# Fitting a helical minibinder to a PhnB-like protein

The surface covered by this binder was a stretch of beta sheet, part greasy and part polar, bordered by a short helix and by loops bearing methionines, prolines and acidic side chains. It belonged to a PhnB-like domain-containing protein from Enterococcus. Binding was never measured: every structure and outcome here was a computer prediction.

The target sequence: MDIYLHFSDQATEAIAFYETVFKTEPAQIMTFGQMPHDEEHPVDENIKNLVMNSNLKINDTNVMISDSPEGMAPPIVVGNNVALVFNAKTADEASNIFQQLATNGTILLPLEKTFWADLYGMVKDQYGVNWHINLY

The starting binder, 72 residues long: MTREEFLEGLLELSAELFRLVREGRVSPEDYWSVKLRMGRLFTKVTRGEGSLEELEDELYDIAYEIYYHFRQ

This is the structural model for those sequences.
């Protein structure tokens, strides 16, 4: 299964954040400013650095990330009913990822032992993405 | 075509898509469909996954929608 994350204008920061949190290889990125343009079709200065296409690999999952600038794409609505589940391999990995995701975010459930998992927690990150961190 | 030529083609098609969206000629549903297909192509090409021949067929299908379907 592939994941596609759409942001209004924060994809560059989110990509760098996830690269750090999940220790990924660098994302492949194509910006709006890379599109061909001339005097008849100039690219707006306020969107040229936004992410048109990108891909990142978190574990074995393809994660595509794009910006959807106002006036160029349908508006983005952030919900609370979808979460990405990350299955950590060690307690250190689970704790480090959870703490980093929680930076400027909201802890919905502290990372603690449950009856089904050695560690489990829920966090909404600073970009509005919901995560469950799980260690069986 | 080469990987570089493919990526340039993707950029050119994206520029046309963006112009058509600004002109109100692309529905939200068509926009998200094309956006997903472009995202998949970008991912496969940048990772060297799949054959360029198969990816070129999809790029050509997207070009048909942009230059013919959406302009009607």
């Amino acid at each position: 299964m592939d994941i596609y994350l759409h942001f209004s204008d924060q994809a560059t920061e989110a990509i760098a954040f996830y690269e750090t949190v999940f220790k990924t290889e660098p994302a492949q990125i194509m910006t709006f400013g890379q599109m061909p343009h001339d005097e008849e079709h100039p690219v707006d200065e306020n969107i040229k650095n936004l992410v048109m296409n990108s891909n990142l690999k978190i574990n074995d999952t393809n994660v595509m990330i794009s910006d959807s600038p106002e006036g160029m794409a349908p508006p983005i609505v952030v919900g609370n009913n979808v979460a990405l589940v990350f299955n950590a391999k060690t307690a250190d990995e689970a704790s480090n990822i959870f703490q980093q995701l929680a930076t400027n975010g909201t802890i919905l459930l502290p990372l603690e032992k449950t009856f089904w998992a050695d560690l489990y927690g829920m966090v909404k990150d600073q970009y509005g993405v919901n995560w469950h961190i799980n260690l069986y | 075509m080469t990987r570089e030529e493919f990526l340039e083609g993707l950029l050119e098609l994206s520029a046309e898509l963006f112009r058509l969206v600004r002109e109100g000629r692309v529905s939200p549903e068509d926009y998200w469909s094309v956006k997903l297909r472009m995202g998949r192509l970008f991912t496969k090409v940048t990772r060297g996954e799949g054959s360029l021949e198969e990816l070129e067929d999809e790029l050509y299908d997207i070009a048909y929608e942009i230059y013919y379907h959406f302009r009607q």

The binder's first helix lay mainly against the region around target Met35, while its second crossed the sheet near target Tyr4, Asn53 and Asn55. Each step introduced one or more mutations into the running best, initially the starting binder, and was compared with it.

## The two helices and their footing

Leu7→Glu came out about level with the starting design in the prediction. On the first helix, the leucine had only grazed target Met30. The glutamate rested against that residue, as did binder Leu10, but the closer contact brought no clear benefit, and the leucine stayed.

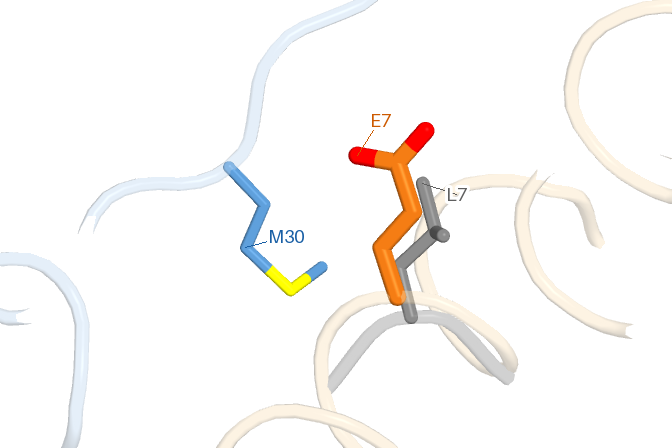
Leu7→Glu beside target Met30, with the old side chain in gray, the new one in orange and the target in blue. Each close-up shows one of several predicted models, with close polar atoms joined by dashes; the text goes by what most predictions agree on, which may be fewer bonds.

Leu11→Ile + Phe42→Leu + Thr46→Glu fell far behind. Binder Leu11 had touched target Met30, Gln34 and Met35, binder Phe42 had spanned neighboring strands, and binder Thr46 had hydrogen-bonded to target Asn55. The mutant could not be placed reliably on the target, and no single mutation could be blamed.

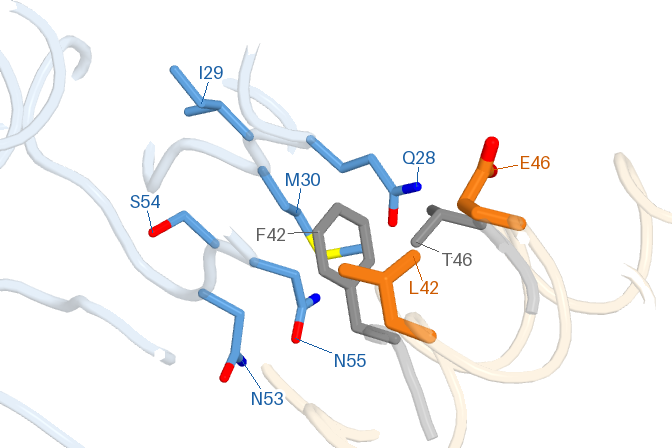
Phe42→Leu + Thr46→Glu near target Gln28, Met30, Asn53 and Asn55.

Gly39→Trp also came out far behind in the prediction. The glycine, on the second helix, had scarcely reached the sheet, whereas tryptophan pressed against target Tyr4, Asn53, Ser54 and Met64. Contacts elsewhere with target Pro74 and Asn55 were lost, suggesting that the bulky ring disturbed the seating of the helix.

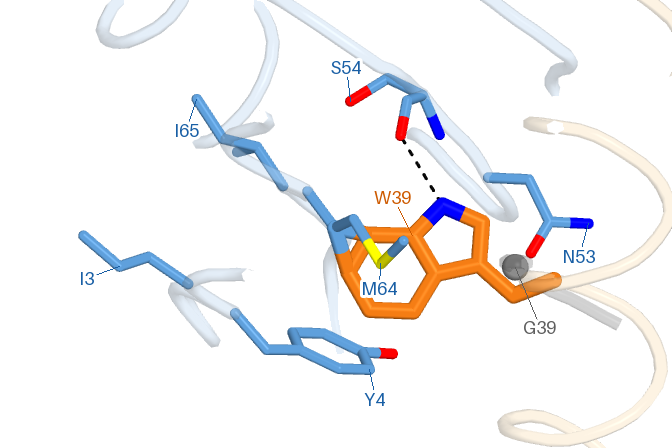
Gly39→Trp with target Tyr4, Asn53, Ser54 and Met64.

With Arg19→Lys + Leu36→His, the design came out ahead and became the running best. The lysine gave up the arginine's contact with target His41. On the second helix, histidine kept the leucine's packing against target Tyr4 and added a hydrogen bond to target His6. A ring able to do both plausibly suited this partly polar patch, although neither mutation was tested alone.

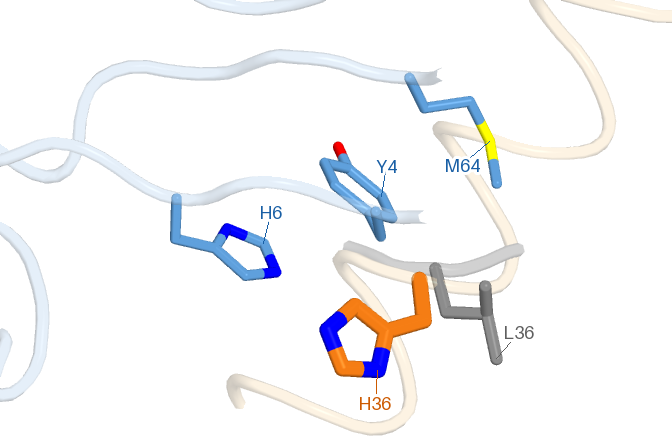
Leu36→His with target Tyr4, His6 and Met64.

## The first helix against target Met35

Ala15→Lys put the design behind in the prediction. The small alanine had nestled against target Met35 and Pro36, while lysine reached target Phe32 instead. Binder Ser14 and Phe18 both lost touch with target Met35, so the longer side chain probably upset a close fit between helix and loop.

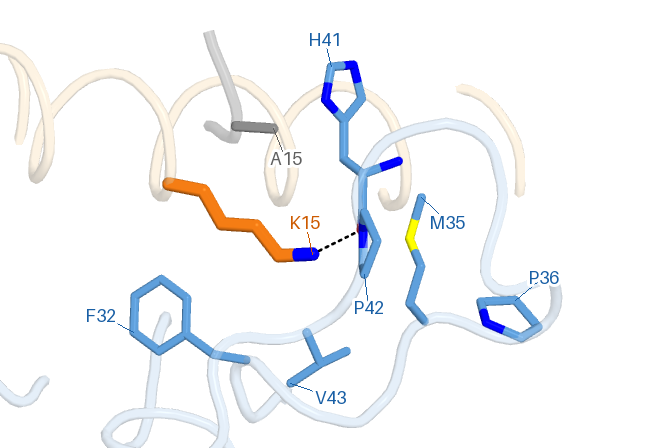
Ala15→Lys among target Phe32, Met35, Pro36 and His41.

Leu11→Val + Thr43→Ile finished far behind, with no dependable arrangement of the complex. The leucine had lain against target Met30, Gln34 and Met35, and the threonine against target Asn55 and Asn62. Valine may have been too short, or isoleucine too greasy for the asparagines, but this step could not separate those possibilities.

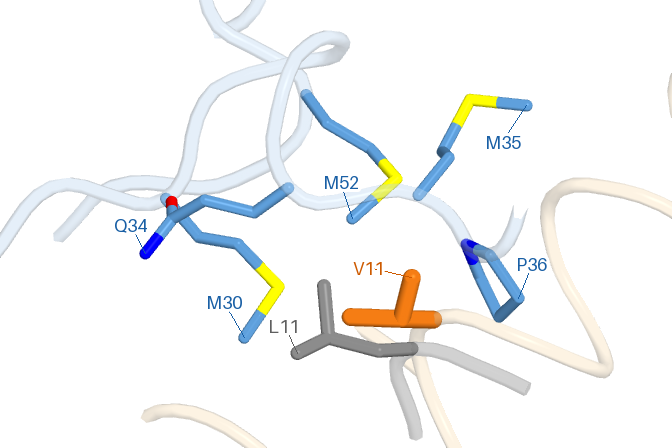
Leu11→Val near target Met30, Gln34 and Met35.

Ser14→Gly left the design far behind the running best. Serine had fitted against target Met35 and Met52, whereas glycine merely brushed target Phe32 and Met52, and binder Ala15 lost target Pro36. Removing the side chain likely cost packing, and glycine's flexibility may also have loosened the helix.

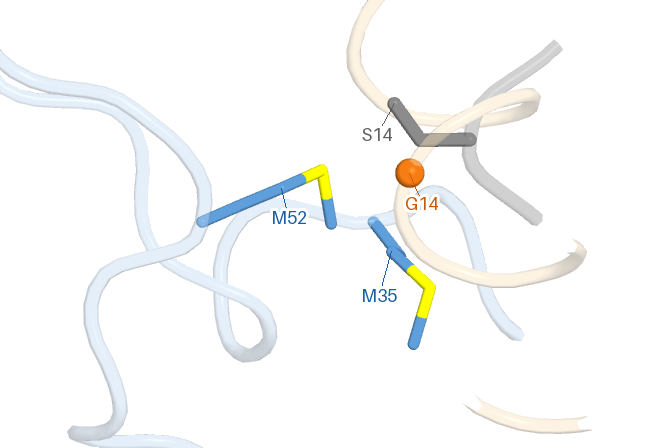
Ser14→Gly beside target Met35 and Met52.

## The sheet and its bordering loops

For Trp32→Glu, the prediction was essentially a tie, and the mutation was not kept. On the second helix, tryptophan had touched target His6, Pro74 and Ile76, while glutamate retained only the proline. The large ring was apparently dispensable, perhaps because the first helix compensated with new contacts to target Asp38, His41 and Val43.

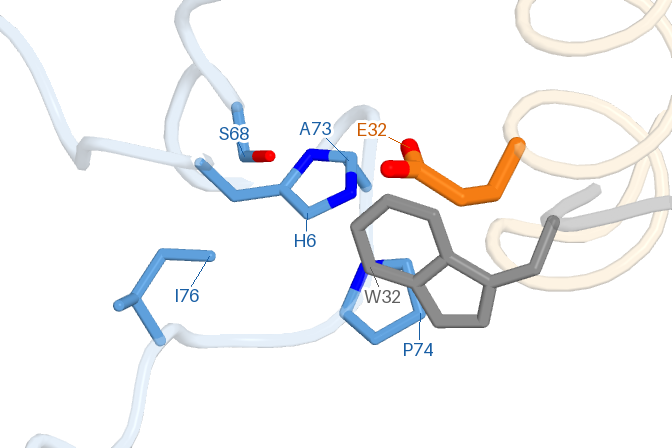
Trp32→Glu with target His6, Pro74 and Ile76.

Met38→Tyr + Arg47→Met came out far behind. Tyrosine made fuller contact with target Asn53 than the methionine had. At binder position 47, methionine lay along target Asn55, Leu56 and Lys57, removing a positive charge near that lysine but also the arginine's hydrogen bonds to target Asn55 and Asn62. Losing those bonds may have mattered, though the added bulk at binder position 38 could also have contributed.

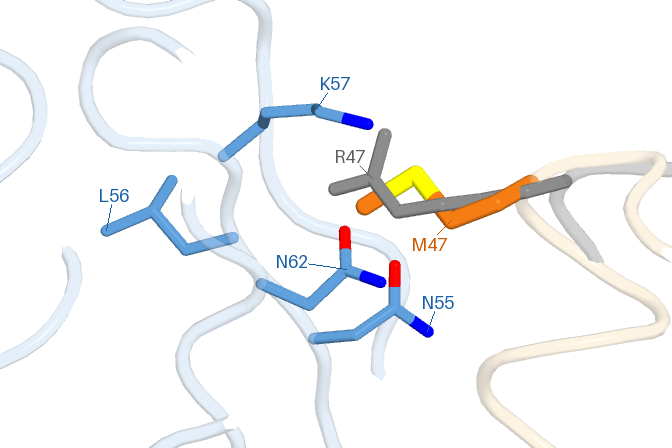
Arg47→Met with target Asn55, Leu56, Lys57 and Asn62.

Trp32→Phe + Met38→Thr + Thr46→Met trailed by a wide margin in the prediction. Phenylalanine still reached target His6 and Pro74, and binder position 38 still only skimmed target Asn53. The new binder Met46 kept contact with target Gln28 but lacked the hydroxyl that had bonded to target Asn55. That loss was one possible cause, as was placing threonine, a poorer helix former, at position 38.

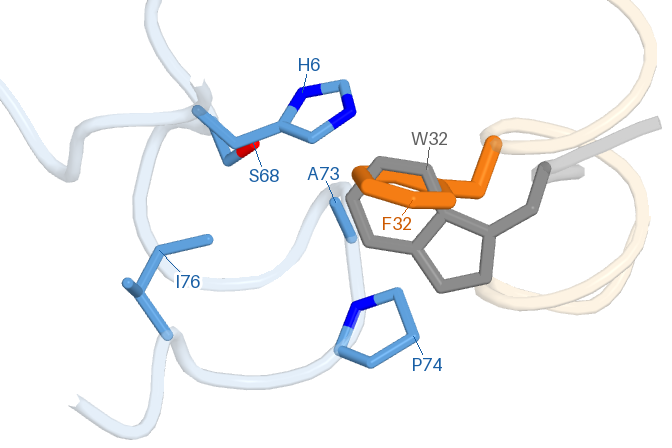
Trp32→Phe near target His6, Ala73, Pro74 and Ile76.

Phe18→Tyr + Trp32→Glu + Gly39→Ser moved ahead in the prediction, and all three were carried forward. Tyrosine kept target Met35 and Met72, traded target Phe32 and Met52 for Val43 and Ile47, and hydrogen-bonded to the backbone of target Asp44. Serine bonded to target Tyr4 and Asn53, which glycine had hardly touched. Since Trp32→Glu alone had made little difference, the new hydroxyl groups were the likelier source of the gain, in unknown shares.

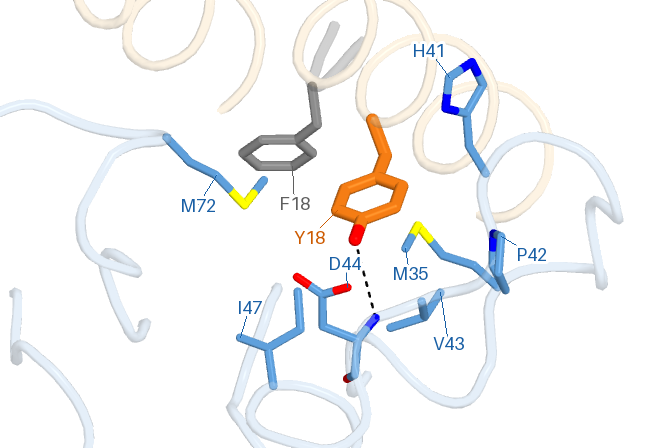
Phe18→Tyr among target Met35, Val43, Asp44, Ile47 and Met72.

## The strands beneath binder position 42

On its own, Phe42→Leu came out behind the running best. The phenyl ring had covered target Gln28, Ile29, Met30, Asn53 and Ser54, and leucine no longer reached Ile29 or Ser54. Binder Lys35 also lost its hydrogen bonds to target Met52 and Asn53. This patch seemed to call for a broad, flat side chain as well as a hydrophobic one.

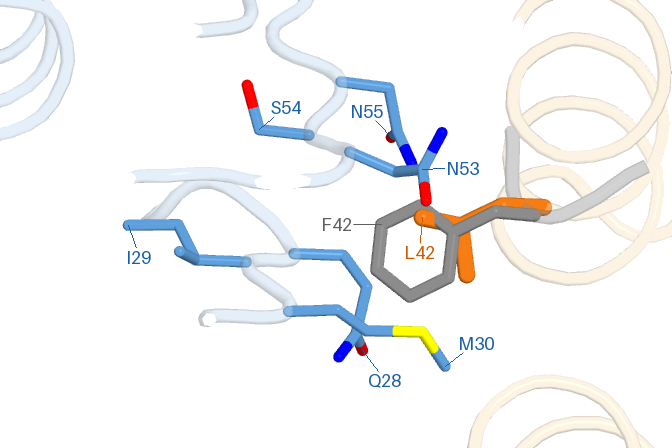
Phe42→Leu over target Gln28, Ile29, Met30, Asn53 and Ser54.

Ser39→Ala + Phe42→Asn landed behind as well. Alanine still touched target Tyr4 but could not make the serine's hydrogen bonds. Asparagine bonded to target Gln28 and Asn53 in place of the ring's wide coverage. The new polar contacts apparently did not repay what the paired mutations had removed.

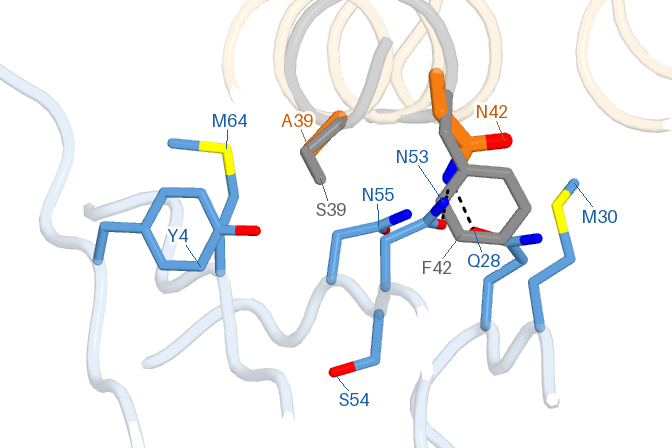
Ser39→Ala + Phe42→Asn with target Tyr4, Gln28, Met30 and Asn53.

## The acidic loop and the middle of the sheet

Arg22→Val ended roughly even in the prediction, so the arginine remained. On the first helix, it had formed a salt bridge with target Asp44 and a hydrogen bond to the backbone of target Pro42. Valine preserved only the packing against target His41. Polar links at an interface's rim compete with water, which may explain why these counted for so little.

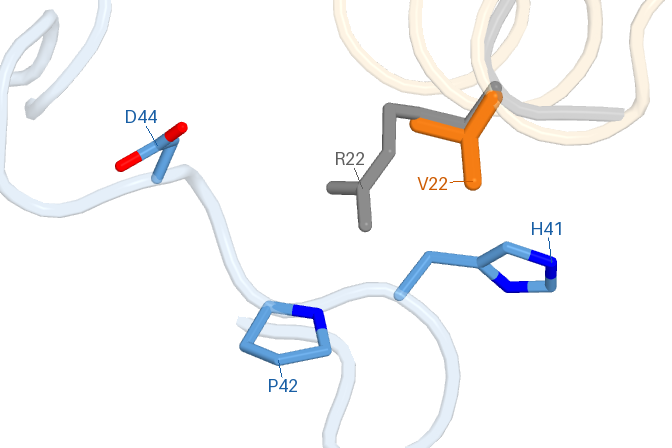
Arg22→Val beside target His41, Pro42 and Asp44.

Lys35→His came out ahead and joined the running best. From the second helix, histidine kept the lysine's hydrogen bonds to target Asn53 and the backbone of target Met52, but dropped the one to target Tyr4. Binder Ser39 also lost its bond to target Asn53. The contacts alone did not explain the gain; a less flexible, mostly neutral side chain may have been easier to bury.

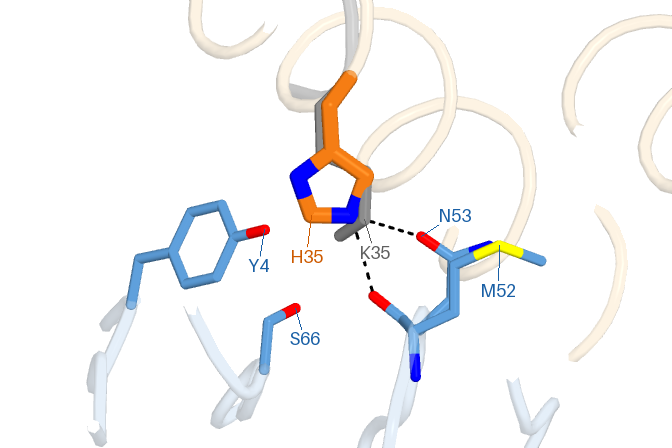
Lys35→His with target Tyr4, Met52, Asn53 and Ser66.

## Packing around the target's methionines

After Ala15→Ile, the design dropped far behind in the prediction and had no trustworthy placement on the target. Alanine had sat against target Met35 and Pro36. Taken with the earlier lysine, this result suggested that the site had little room for a larger side chain, whether charged or hydrophobic.

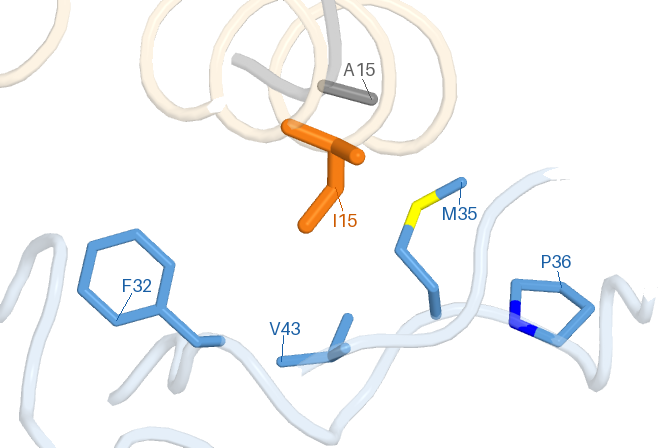
Ala15→Ile near target Phe32, Met35, Pro36 and Val43.

Leu11→Glu + Tyr31→Gln + Glu49→Asp came out a long way behind. Binder Glu11 kept the leucine's contacts and added a hydrogen bond to target Gln34, but put a charge beside target Met30. Glutamine held target Met72 while losing target Ala73. In the binder's loop, the shorter aspartate lost the salt bridge to target Lys57 and the hydrogen bond to target Asn62. Any of these changes could have contributed.

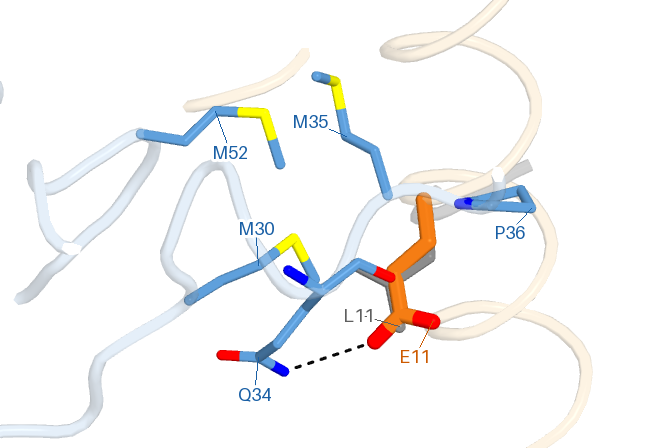
Leu11→Glu with target Met30, Gln34 and Met35.

Tyr31→Phe + Phe42→Glu was far behind in the prediction too. Binder position 31 retained target Met72 and Ala73, whereas glutamate exchanged all the ring's packing on the sheet for a hydrogen bond to target Asn55. That made binder position 42 the likelier cause, in keeping with its other replacements, although this step did not isolate it.

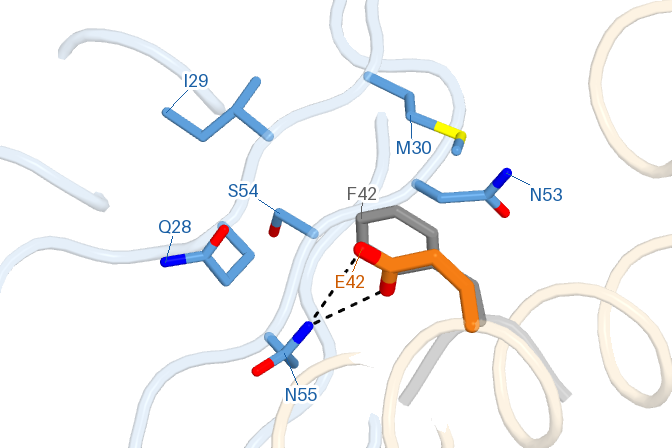
Phe42→Glu over target Gln28, Met30, Asn53 and Asn55.

## The whole interface

The best design overall carried Phe18→Tyr + Arg19→Lys + Trp32→Glu + Lys35→His + Leu36→His + Gly39→Ser. It came out far ahead of the starting binder in the prediction, with a confidently modelled interface.

Its sequence: MTREEFLEGLLELSAELYKLVREGRVSPEDYESVHHRMSRLFTKVTRGEGSLEELEDELYDIAYEIYYHFRQ

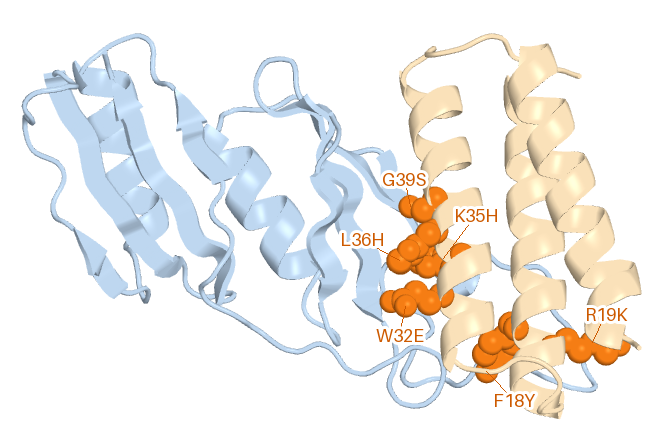
The final complex, with the target in pale blue, the binder in pale orange and the side chains that differ from the start as orange spheres.

On the binder's first helix, the predictions favored a close fit around target Met35, with small side chains at Ser14 and Ala15. Binder Tyr18, which arrived with other mutations, combined aromatic packing with a bond to the target's backbone. Leucine remained the safest choice at binder position 11, though it was never changed alone.

On the second helix, they favored the broad ring of binder Phe42 and compact polar side chains facing the sheet. Binder His35 had direct support, while His36 and Ser39 were supported only in combinations. Designs that removed the hydrogen bonds of binder Thr46, Arg47 or Glu49 near target Asn55 and Asn62 fell far behind, always with other mutations present. Binder positions 7, 22 and 32 each tolerated a very different residue.

The predictions argued against enlarging binder position 15, putting tryptophan at 39, reducing 14 to glycine or giving up the ring at 42. Extra contacts were a poor guide on this target, where predicted binding seemed to depend more on matching each side chain's size and polarity to its site.